Mutating a minibinder against a PucR family regulator

The target was a PucR family transcriptional regulator from an unclassified Amycolatopsis.

Target sequence: MSDLAALHAVLADPDAVDGFVAPDVDATPARLLRVTALAWADVATDQLVHTEVTDPLTGLPSAAYLRTRLGEIYRGGASEANVLLTVSLDLTSVSGWPRLTAMILAADAVRAVFDTGECYATIGPSAVAVLAERNERLATRGVALRRALNERLSVDPQLRDVARPLVSAVRLPGTHDRACELLTELAHS

Starting binder: NRIFPFLFKVFRYFVRFFLELIDKADDPEEEKELKKTFQYFIKIFYLIFDFLEELFDDDDDDD

Computed backbone of the complex, before any changes:
Amino acid sequence: MSDLAALHAVLADPDAVDGFVAPDVDATPARLLRVTALAWADVATDQLVHTEVTDPLTGLPSAAYLRTRLGEIYRGGASEANVLLTVSLDLTSVSGWPRLTAMILAADAVRAVFDTGECYATIGPSAVAVLAERNERLATRGVALRRALNERLSVDPQLRDVARPLVSAVRLPGTHDRACELLTELAHS
Amino acid sequence: NRIFPFLFKVFRYFVRFFLELIDKADDPEEEKELKKTFQYFIKIFYLIFDFLEELFDDDDDDD
Repeated sequence: MSDLAALHAVLADPDAVDGFVAPDVDATPARLLRVTALAWADVATDQLVHTEVTDPLTGLPSAAYLRTRLGEIYRGGASEANVLLTVSLDLTSVSGWPRLTAMILAADAVRAVFDTGECYATIGPSAVAVLAERNERLATRGVALRRALNERLSVDPQLRDVARPLVSAVRLPGTHDRACELLTELAHS
Repeated sequence: NRIFPFLFKVFRYFVRFFLELIDKADDPEEEKELKKTFQYFIKIFYLIFDFLEELFDDDDDDD
């Protein structure tokens, strides 16, 4: 049986896939083929589950998921213990498909910084939100997020004009309904 | 019109792959070459997206 059968077996295990794609592979063409096969298997798995809880472009949770998690926060009386961190890209000077690249890069930055199970979501075509605990590490994580965003966006010269993403912390309003309205407003900013 | 969500996922994996390669480059010249290669391949993706959009752009549905 060929290397393709071994690849399929590895692709069926999500944890092994992350390790298999890891940086110890030198041959760039072979890695591109494996990345393509991984994406194909991921799409097939999503179709079998019949769920759209994630945005297919960014891989982040959807805004609807974030609204549900906010409801849990308000029912638990924990709204003051949390803030909403927002990332807003100014894509007005960027036309066409490079807008998609910018969102993928921004989403990757959010995932890299908030890696302990935080709730985040793509809330619009140029915006991402993170529901973060209001604690002493918040400012440090905000700085790390801005650094991660700038590092990733600088990879693509076509996106140099968007290298200054807006990162802000917004206090949660008094009610769940007003928080959902806030998300809608931030998605359009 | 299921082809675009699939292509977006492939594109996302590709972008993450090159970010990892660029991050691990120790040599500034290798980093520069990887960024050029990245630009080359994302332009190929944009051409594919343009082609598929044009192919389905004249989809006069019955709505």

All structures and effects on binding here came from computation, not experiment.

The first variant made p.Arg2Lys + p.Phe38Thr + p.Phe41Trp + p.Tyr46Phe in the starting binder, which served as the template, the best design so far. Arg2 had no steady contact. In helix 2, Phe38 touched target Val155, Phe41 touched target Leu32, and Tyr46 lay against target Trp97 and Pro98 while hydrogen-bonding to Thr101. The prediction suggested much poorer binding, with no reliable pose. Phenylalanine lacks tyrosine's hydrogen-bonding hydroxyl, one possible cause among several.

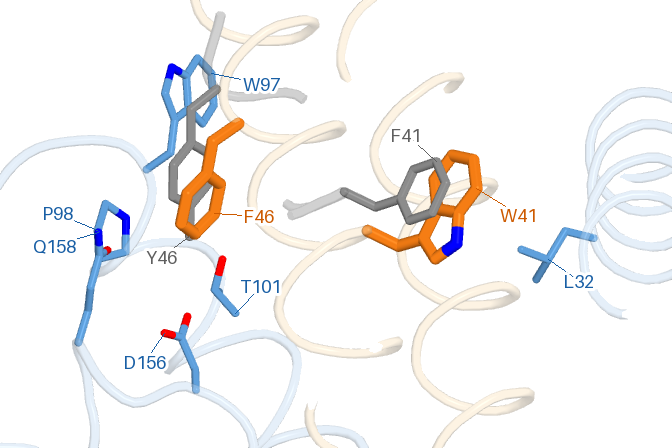
Mutations p.Tyr46Phe and p.Phe41Trp near target Leu32, Trp97, Pro98 and Thr101, with old side chains gray, new ones orange and target residues blue. The close-ups each come from a single predicted structure, whose polar contacts are dashed; the description keeps to bonds found in a majority of the models.

Next came p.Phe11Gly + p.Tyr13Phe + p.Phe41Tyr + p.Phe49Tyr. In helix 1, Phe11 met target Thr101 and Ile104, and Tyr13 met target Val35, Ala39 and Asp42. Phe41 and Phe49 touched target Leu32 and Trp97, respectively. The modelled binder became far less sticky and could not be placed confidently. Glycine removes a hydrophobic side chain and destabilizes helices, making it a plausible suspect.

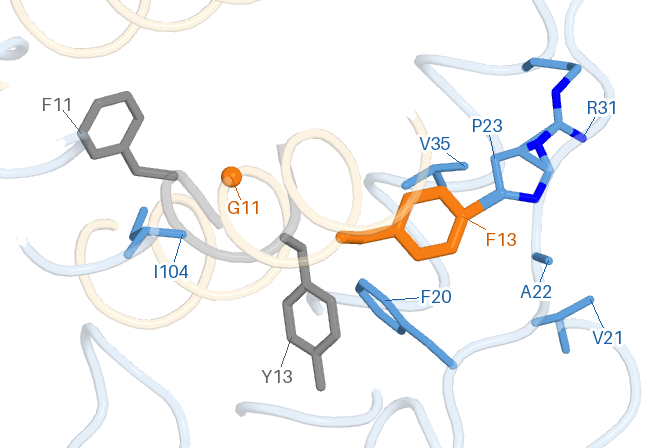
Mutations p.Tyr13Phe and p.Phe11Gly with target Arg31, Val35 and Ile104.

In p.Phe8Leu + p.Lys9Ala + p.Phe41Trp + p.Phe49Tyr, the same helix 2 rings changed alongside Phe8, which contacted target Leu57, Trp97 and Leu100, and Lys9, which contacted target Val43 and Pro56 and formed a salt bridge with Asp46. Predicted binding went sharply downward. In a shifted pose, Leu8 kept only target Leu57, Ala9 lost the bridge and Trp41 had no steady partner, though Tyr49 still met target Trp97. Shortening the helix 1 side chains probably cost both packing and charge pairing.

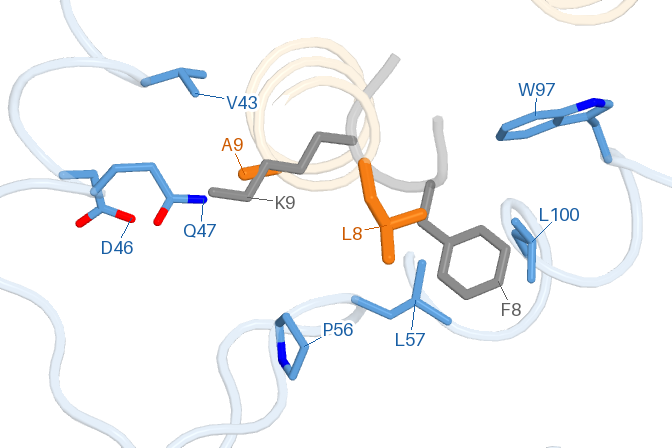
Mutations p.Phe8Leu and p.Lys9Ala with target Val43, Asp46, Leu57, Trp97 and Leu100.

The binder was then changed by p.Phe11Leu + p.Tyr13Gln + p.Ile22Phe + p.Phe38Met. Phe11 had rested on target Thr101 and Ile104, Tyr13 on target Val35, Ala39 and Asp42, and both Ile22 and Phe38 on target Val155. What followed was a predicted impairment. The pose moved, Leu11 retained only target Ile104 and Gln13 only target Val35, while Phe22 and Met38 still reached target Val155. Binder Arg12 also lost its hydrogen bond to target Leu57. The broad rings may have covered this surface better.

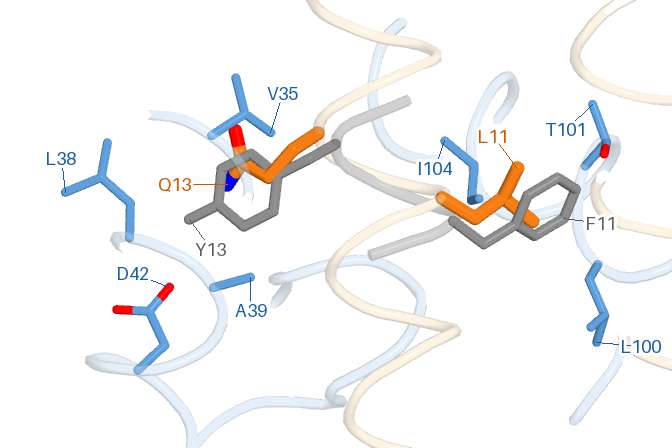
Mutations p.Tyr13Gln and p.Phe11Leu with target Val35, Ala39, Asp42, Thr101 and Ile104.

Helix 1 received p.Phe4Ile + p.Phe6Leu + p.Arg12Asp. Phe4 grazed target Trp97, and Phe6 contacted target Trp40 and Val43. Arg12 hydrogen-bonded to the backbone of target Pro56 and Leu57 and lay along Thr58, Gly59 and Ile104. These mutations were expected to weaken the complex greatly, and no dependable pose emerged. Short, negative aspartate cannot donate hydrogen bonds to backbone carbonyls as arginine does, which may have contributed.

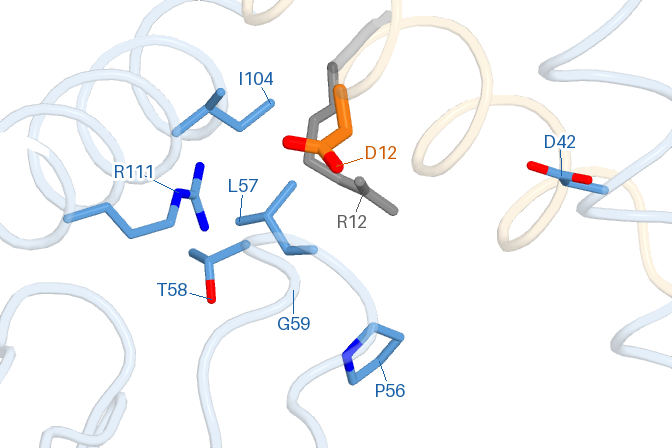
Mutation p.Arg12Asp beside target Pro56, Leu57, Thr58, Gly59 and Ile104.

Another variant combined p.Tyr13Val + p.Phe18Ile + p.Lys24Gln + p.Tyr46Ala. The tyrosines sat by target Ala39 and Trp97, respectively, Phe18 brushed target Leu32, and Lys24 had no regular partner. Modelling suggested far poorer binding. Val13 kept only target Val35, Ala46 kept only target Trp97, and Ile18 and Gln24 offered little. The binder shifted, gaining some packing around target Trp97 but breaking the salt bridge from its Arg16 to target Asp108. Small side chains probably could not replace the tyrosines' reach.

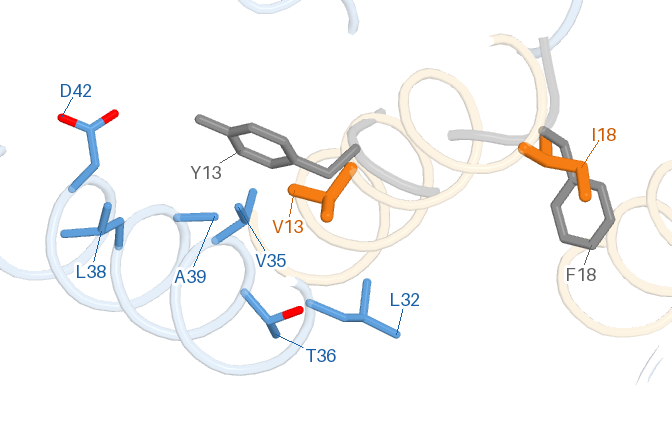
Mutations p.Tyr13Val and p.Phe18Ile with target Leu32, Val35, Ala39 and Asp42.

The set p.Phe6Met + p.Arg16Gln + p.Lys24Asn + p.Tyr46Phe involved that Arg16 bridge, Phe6's packing on target Trp40 and Val43, the unengaged Lys24 and Tyr46's bond to target Thr101. It rendered the binder much less sticky in the model. Met6 and Phe46 preserved their packing in a shifted pose, but the hydrogen bond vanished and Gln16 only skimmed target Asp108. Losing these polar links apparently outweighed any relief from removing a positive charge near target Arg111.

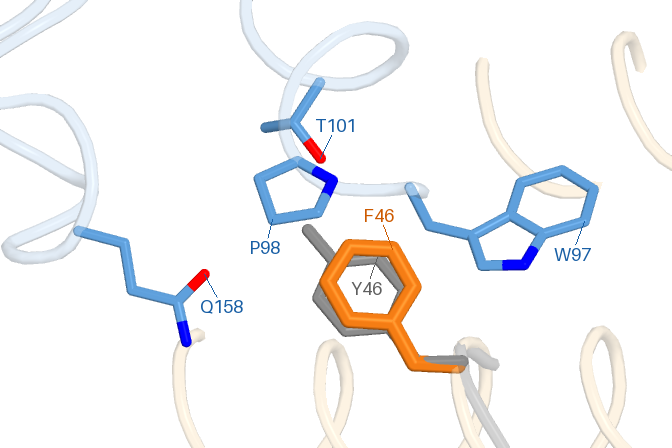
Mutation p.Tyr46Phe with target Trp97, Pro98 and Thr101, the old binder superimposed on the new pose.

With p.Lys9Trp + p.Phe41Trp + p.Ile42Val + p.Tyr46Asn, the affected contacts included Lys9 with target Asp46, Phe41 with target Leu32, Tyr46 with target Trp97 and Thr101, and a faint one from Ile42 to target Asp156. Computed binding fell steeply, leaving no trustworthy pose. Tryptophan cannot form lysine's salt bridge, and asparagine is much shorter than tyrosine, so either could have mattered.

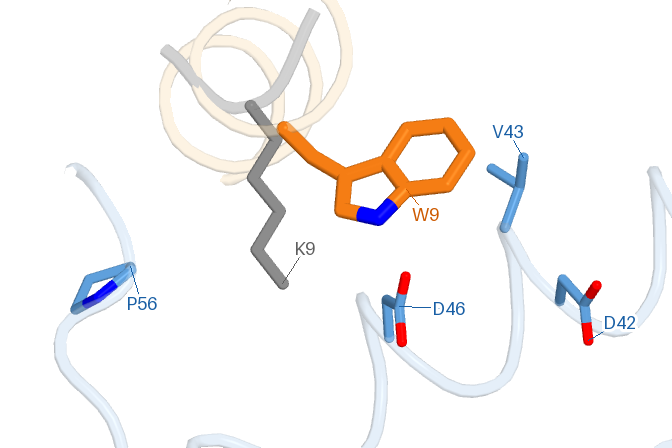
Mutation p.Lys9Trp with target Asp42, Val43, Asp46 and Pro56.

The template next underwent p.Tyr13Phe + p.Lys32Glu + p.Phe38Leu. Tyr13 spanned target Val35, Ala39 and Asp42, Lys32 had no stable contact, and Phe38 met target Val155. There was essentially no net effect on predicted binding, so the template stayed. The pose shifted, with Phe13 on target Ala39, Leu38 on target Val155 and Glu32 unengaged, while binder Ile48 gained target Leu7. Keeping a ring at 13 and a hydrophobic side chain at 38 seemed sufficient here.

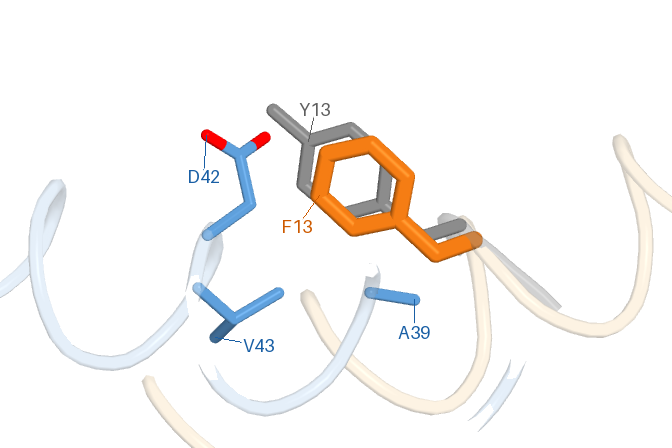
Mutation p.Tyr13Phe with target Ala39, Asp42 and Val43, the old binder superimposed on the new pose.

Then came p.Phe6Ile + p.Arg12Ile + p.Asp50Met. Phe6 had contacted target Trp40 and Val43, Arg12 had bonded to the target's Pro56 and Leu57 backbone, and Asp50 had hydrogen-bonded to target Trp97. The complex was expected to be far weaker, and its geometry was uncertain. Both polar residues had become hydrophobic ones unable to make the same bonds, a likely cost.

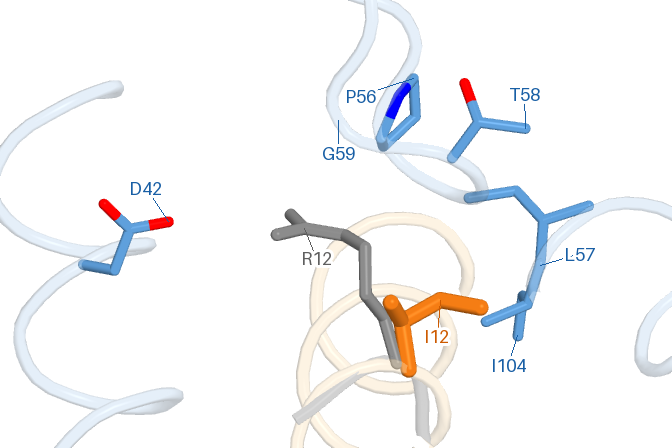
Mutation p.Arg12Ile near target Pro56, Leu57 and Ile104, the variant superimposed on the template's pose.

The mutations p.Phe8Pro + p.Phe17Leu + p.Tyr46His + p.Phe49Arg replaced aromatic side chains on both helices. Phe8, Tyr46 and Phe49 all touched target Trp97, while Phe17 touched target Thr28, Arg31, Leu32 and Val35. The calculation suggested much poorer binding and gave no convincing pose. Proline may have distorted helix 1, and the more polar replacements may have suited the target's tryptophan badly.

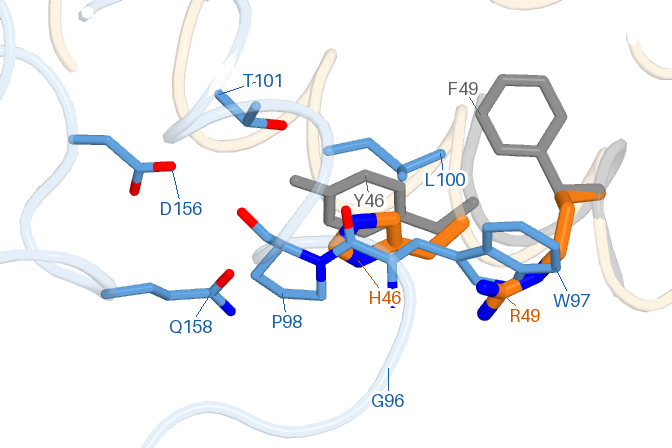
Mutations p.Tyr46His and p.Phe49Arg near target Trp97, Pro98 and Thr101, the variant superimposed on the template's pose.

In p.Phe4Trp + p.Phe49Leu + p.Leu52Ala, Phe4 had only grazed target Trp97, Phe49 had rested against it, and Leu52 had no lasting contact. The modelled binder became stickier, and this variant became the template. Trp4 and Leu49 both packed against target Trp97, though binder Phe8 let go of it and Ala52 stayed unengaged. Binder Lys9 exchanged target Pro56 for Asp42, and binder Tyr13 gained target Leu38. The larger ring at 4 plausibly helped, but it was never tested alone.

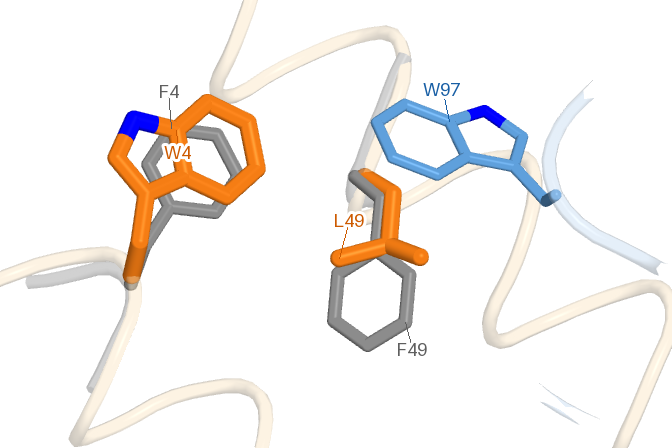
Mutations p.Phe49Leu and p.Phe4Trp around target Trp97, the old binder superimposed on the new pose.

That template received p.Val15Ile + p.Asp23Glu + p.Leu49Phe + p.Phe51Glu. Val15 touched target Ile104 and Leu49 touched target Trp97, while Asp23 and Phe51 had no steady partners. Predicted binding moved upward, and these mutations were carried forward in a new template. Ile15 and the restored Phe49 kept the same partners, and neither glutamate engaged the target. Binder Ile3, Phe6 and Tyr40 gained target Asp3, Leu7 and Phe20, respectively, while binder Phe14 lost target Leu32 and binder Leu19 lost target Arg152. The mutated residues' own contacts did not explain the gain.

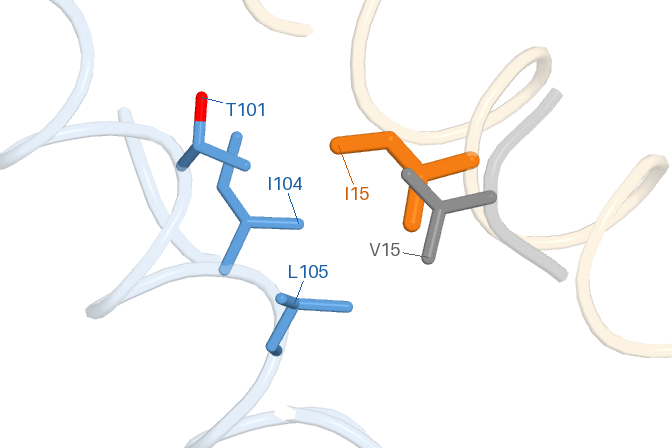
Mutation p.Val15Ile with target Thr101, Ile104 and Leu105.

The binder was next altered by p.Leu19Phe + p.Tyr40Trp + p.Glu53Tyr + p.Phe56His. Leu19 met target Leu105, Tyr40 met target Phe20, Glu53 brushed target Trp97, and Phe56 met target Asp3. A large impairment was predicted. Phe19 traded target Leu105 for Arg152 and Val155, Tyr53 remained marginal, and Trp40 and His56 lost steady contact. Binder Phe41 also left target Phe20, so weaker packing along helix 2 may have been responsible.

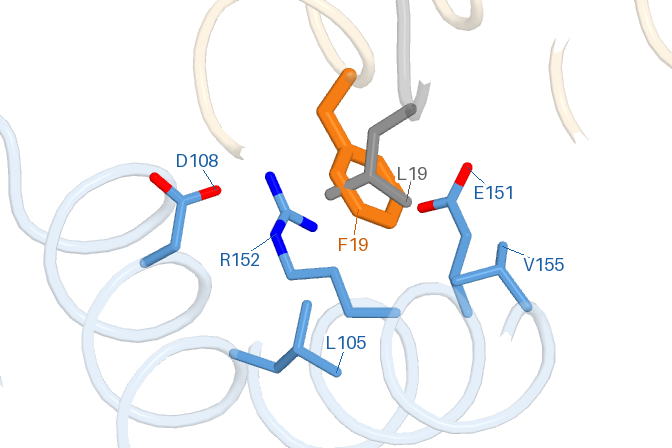
Mutation p.Leu19Phe with target Leu105, Arg152 and Val155.

A further variant carried p.Phe17Met + p.Ile44Gly + p.Tyr46Ile + p.Phe56Leu. Phe17 lay on target Arg31 and Val35, Ile44 skimmed target Phe20, Tyr46 held target Trp97, Pro98 and Thr101, and Phe56 touched target Asp3. The complex was expected to weaken severely, and no pose could be trusted. Lost aromatic packing, the missing hydroxyl and a glycine within helix 2 were all possible causes.

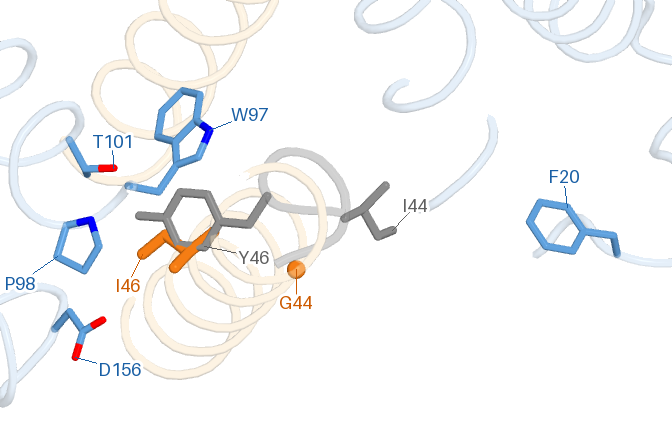
Mutations p.Tyr46Ile and p.Ile44Gly with target Phe20, Trp97, Pro98 and Thr101.

In helix 1, p.Val10Leu + p.Leu19Phe + p.Leu21Lys replaced Val10, on target Ala39, Leu19, on target Leu105, and the unengaged Leu21. The model suggested poorer binding. Leu10 moved to target Trp40, Phe19 added target Arg152 and Val155, and Lys21 found no partner. Binder Glu23 formed a salt bridge with target Arg152, but in the shifted pose binder Ile3 lost target Asp3 and binder Phe6 lost target Leu7 and Val43. The extra bulk may have displaced the helix's beginning.

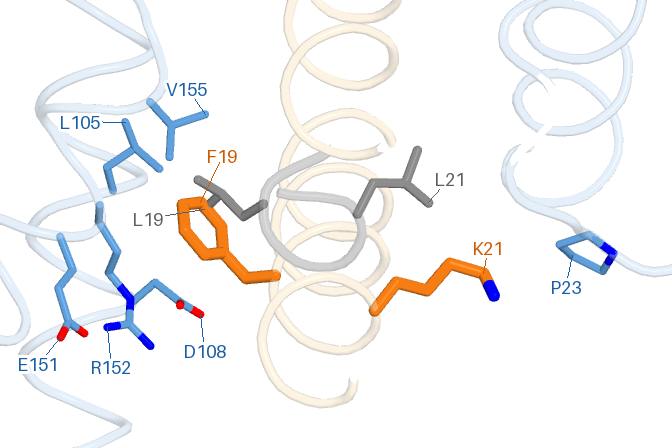
Mutations p.Leu19Phe and p.Leu21Lys with target Pro23, Leu105, Arg152 and Val155.

The combination p.Leu19Phe + p.Lys43Gln + p.Leu47Pro again replaced the leucine on target Leu105, along with Lys43, which grazed target Gln158, and Leu47, which had no steady contact. It left the binder far less sticky in the prediction. Phe19 met target Glu151, Arg152 and Val155, Gln43 stayed marginal and Pro47 was unengaged. Binder Glu23 again paired with target Arg152, but binder Phe6 and Tyr40 lost target Leu7 and Phe20, respectively. Proline may have disturbed helix 2, although every variant with Phe19 had fared badly.

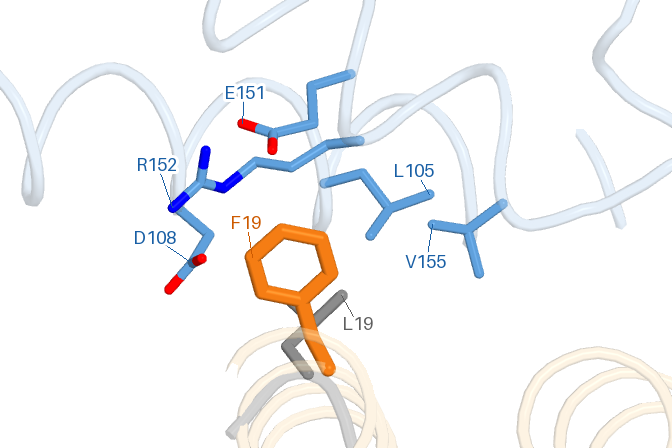
Mutation p.Leu19Phe with target Glu151, Arg152 and Val155.

The best design overall carried p.Phe4Trp + p.Val15Ile + p.Asp23Glu + p.Phe51Glu + p.Leu52Ala. It was predicted to bind far better than the starting binder, with a confidently modelled interface.

Final binder: NRIWPFLFKVFRYFIRFFLELIEKADDPEEEKELKKTFQYFIKIFYLIFDEAEELFDDDDDDD

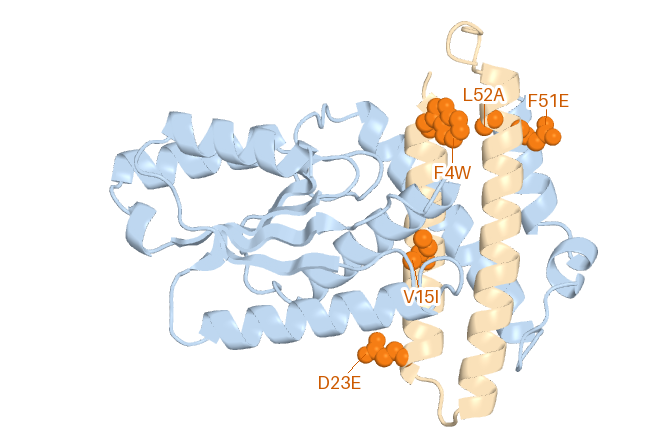
The final complex, with the target pale blue, the binder pale orange and side chains that differ from the start as orange spheres.

The predictions favored broad hydrophobic packing held by a few polar links, though no mutation was tested singly. On helix 1, that meant rings at binder positions 6, 8, 11, 13 and 17, facing target Trp40, Leu57, Ile104, Leu38 and Val35, respectively, with aliphatic Ile15 and Leu19 on target Ile104 and Leu105. It also meant long, positive side chains: Lys9 for target Asp42 and Asp46, Arg12 for the target's Pro56 and Leu57 backbone, and Arg16 for target Asp108.

Around target Trp97, the favored binder residues were Trp4, hydrogen-bonding Asp50, phenylalanine or leucine at 49, and Tyr46, whose hydroxyl reached target Thr101. Binder Tyr40 and Phe41 covered target Phe20, and position 38 appeared to accept phenylalanine or leucine against target Val155. The predictions disfavored variants that replaced Lys9, Arg12, Arg16 or Tyr46, enlarged the binder's side chains at 19 or 41, or put glycine or proline inside its helices.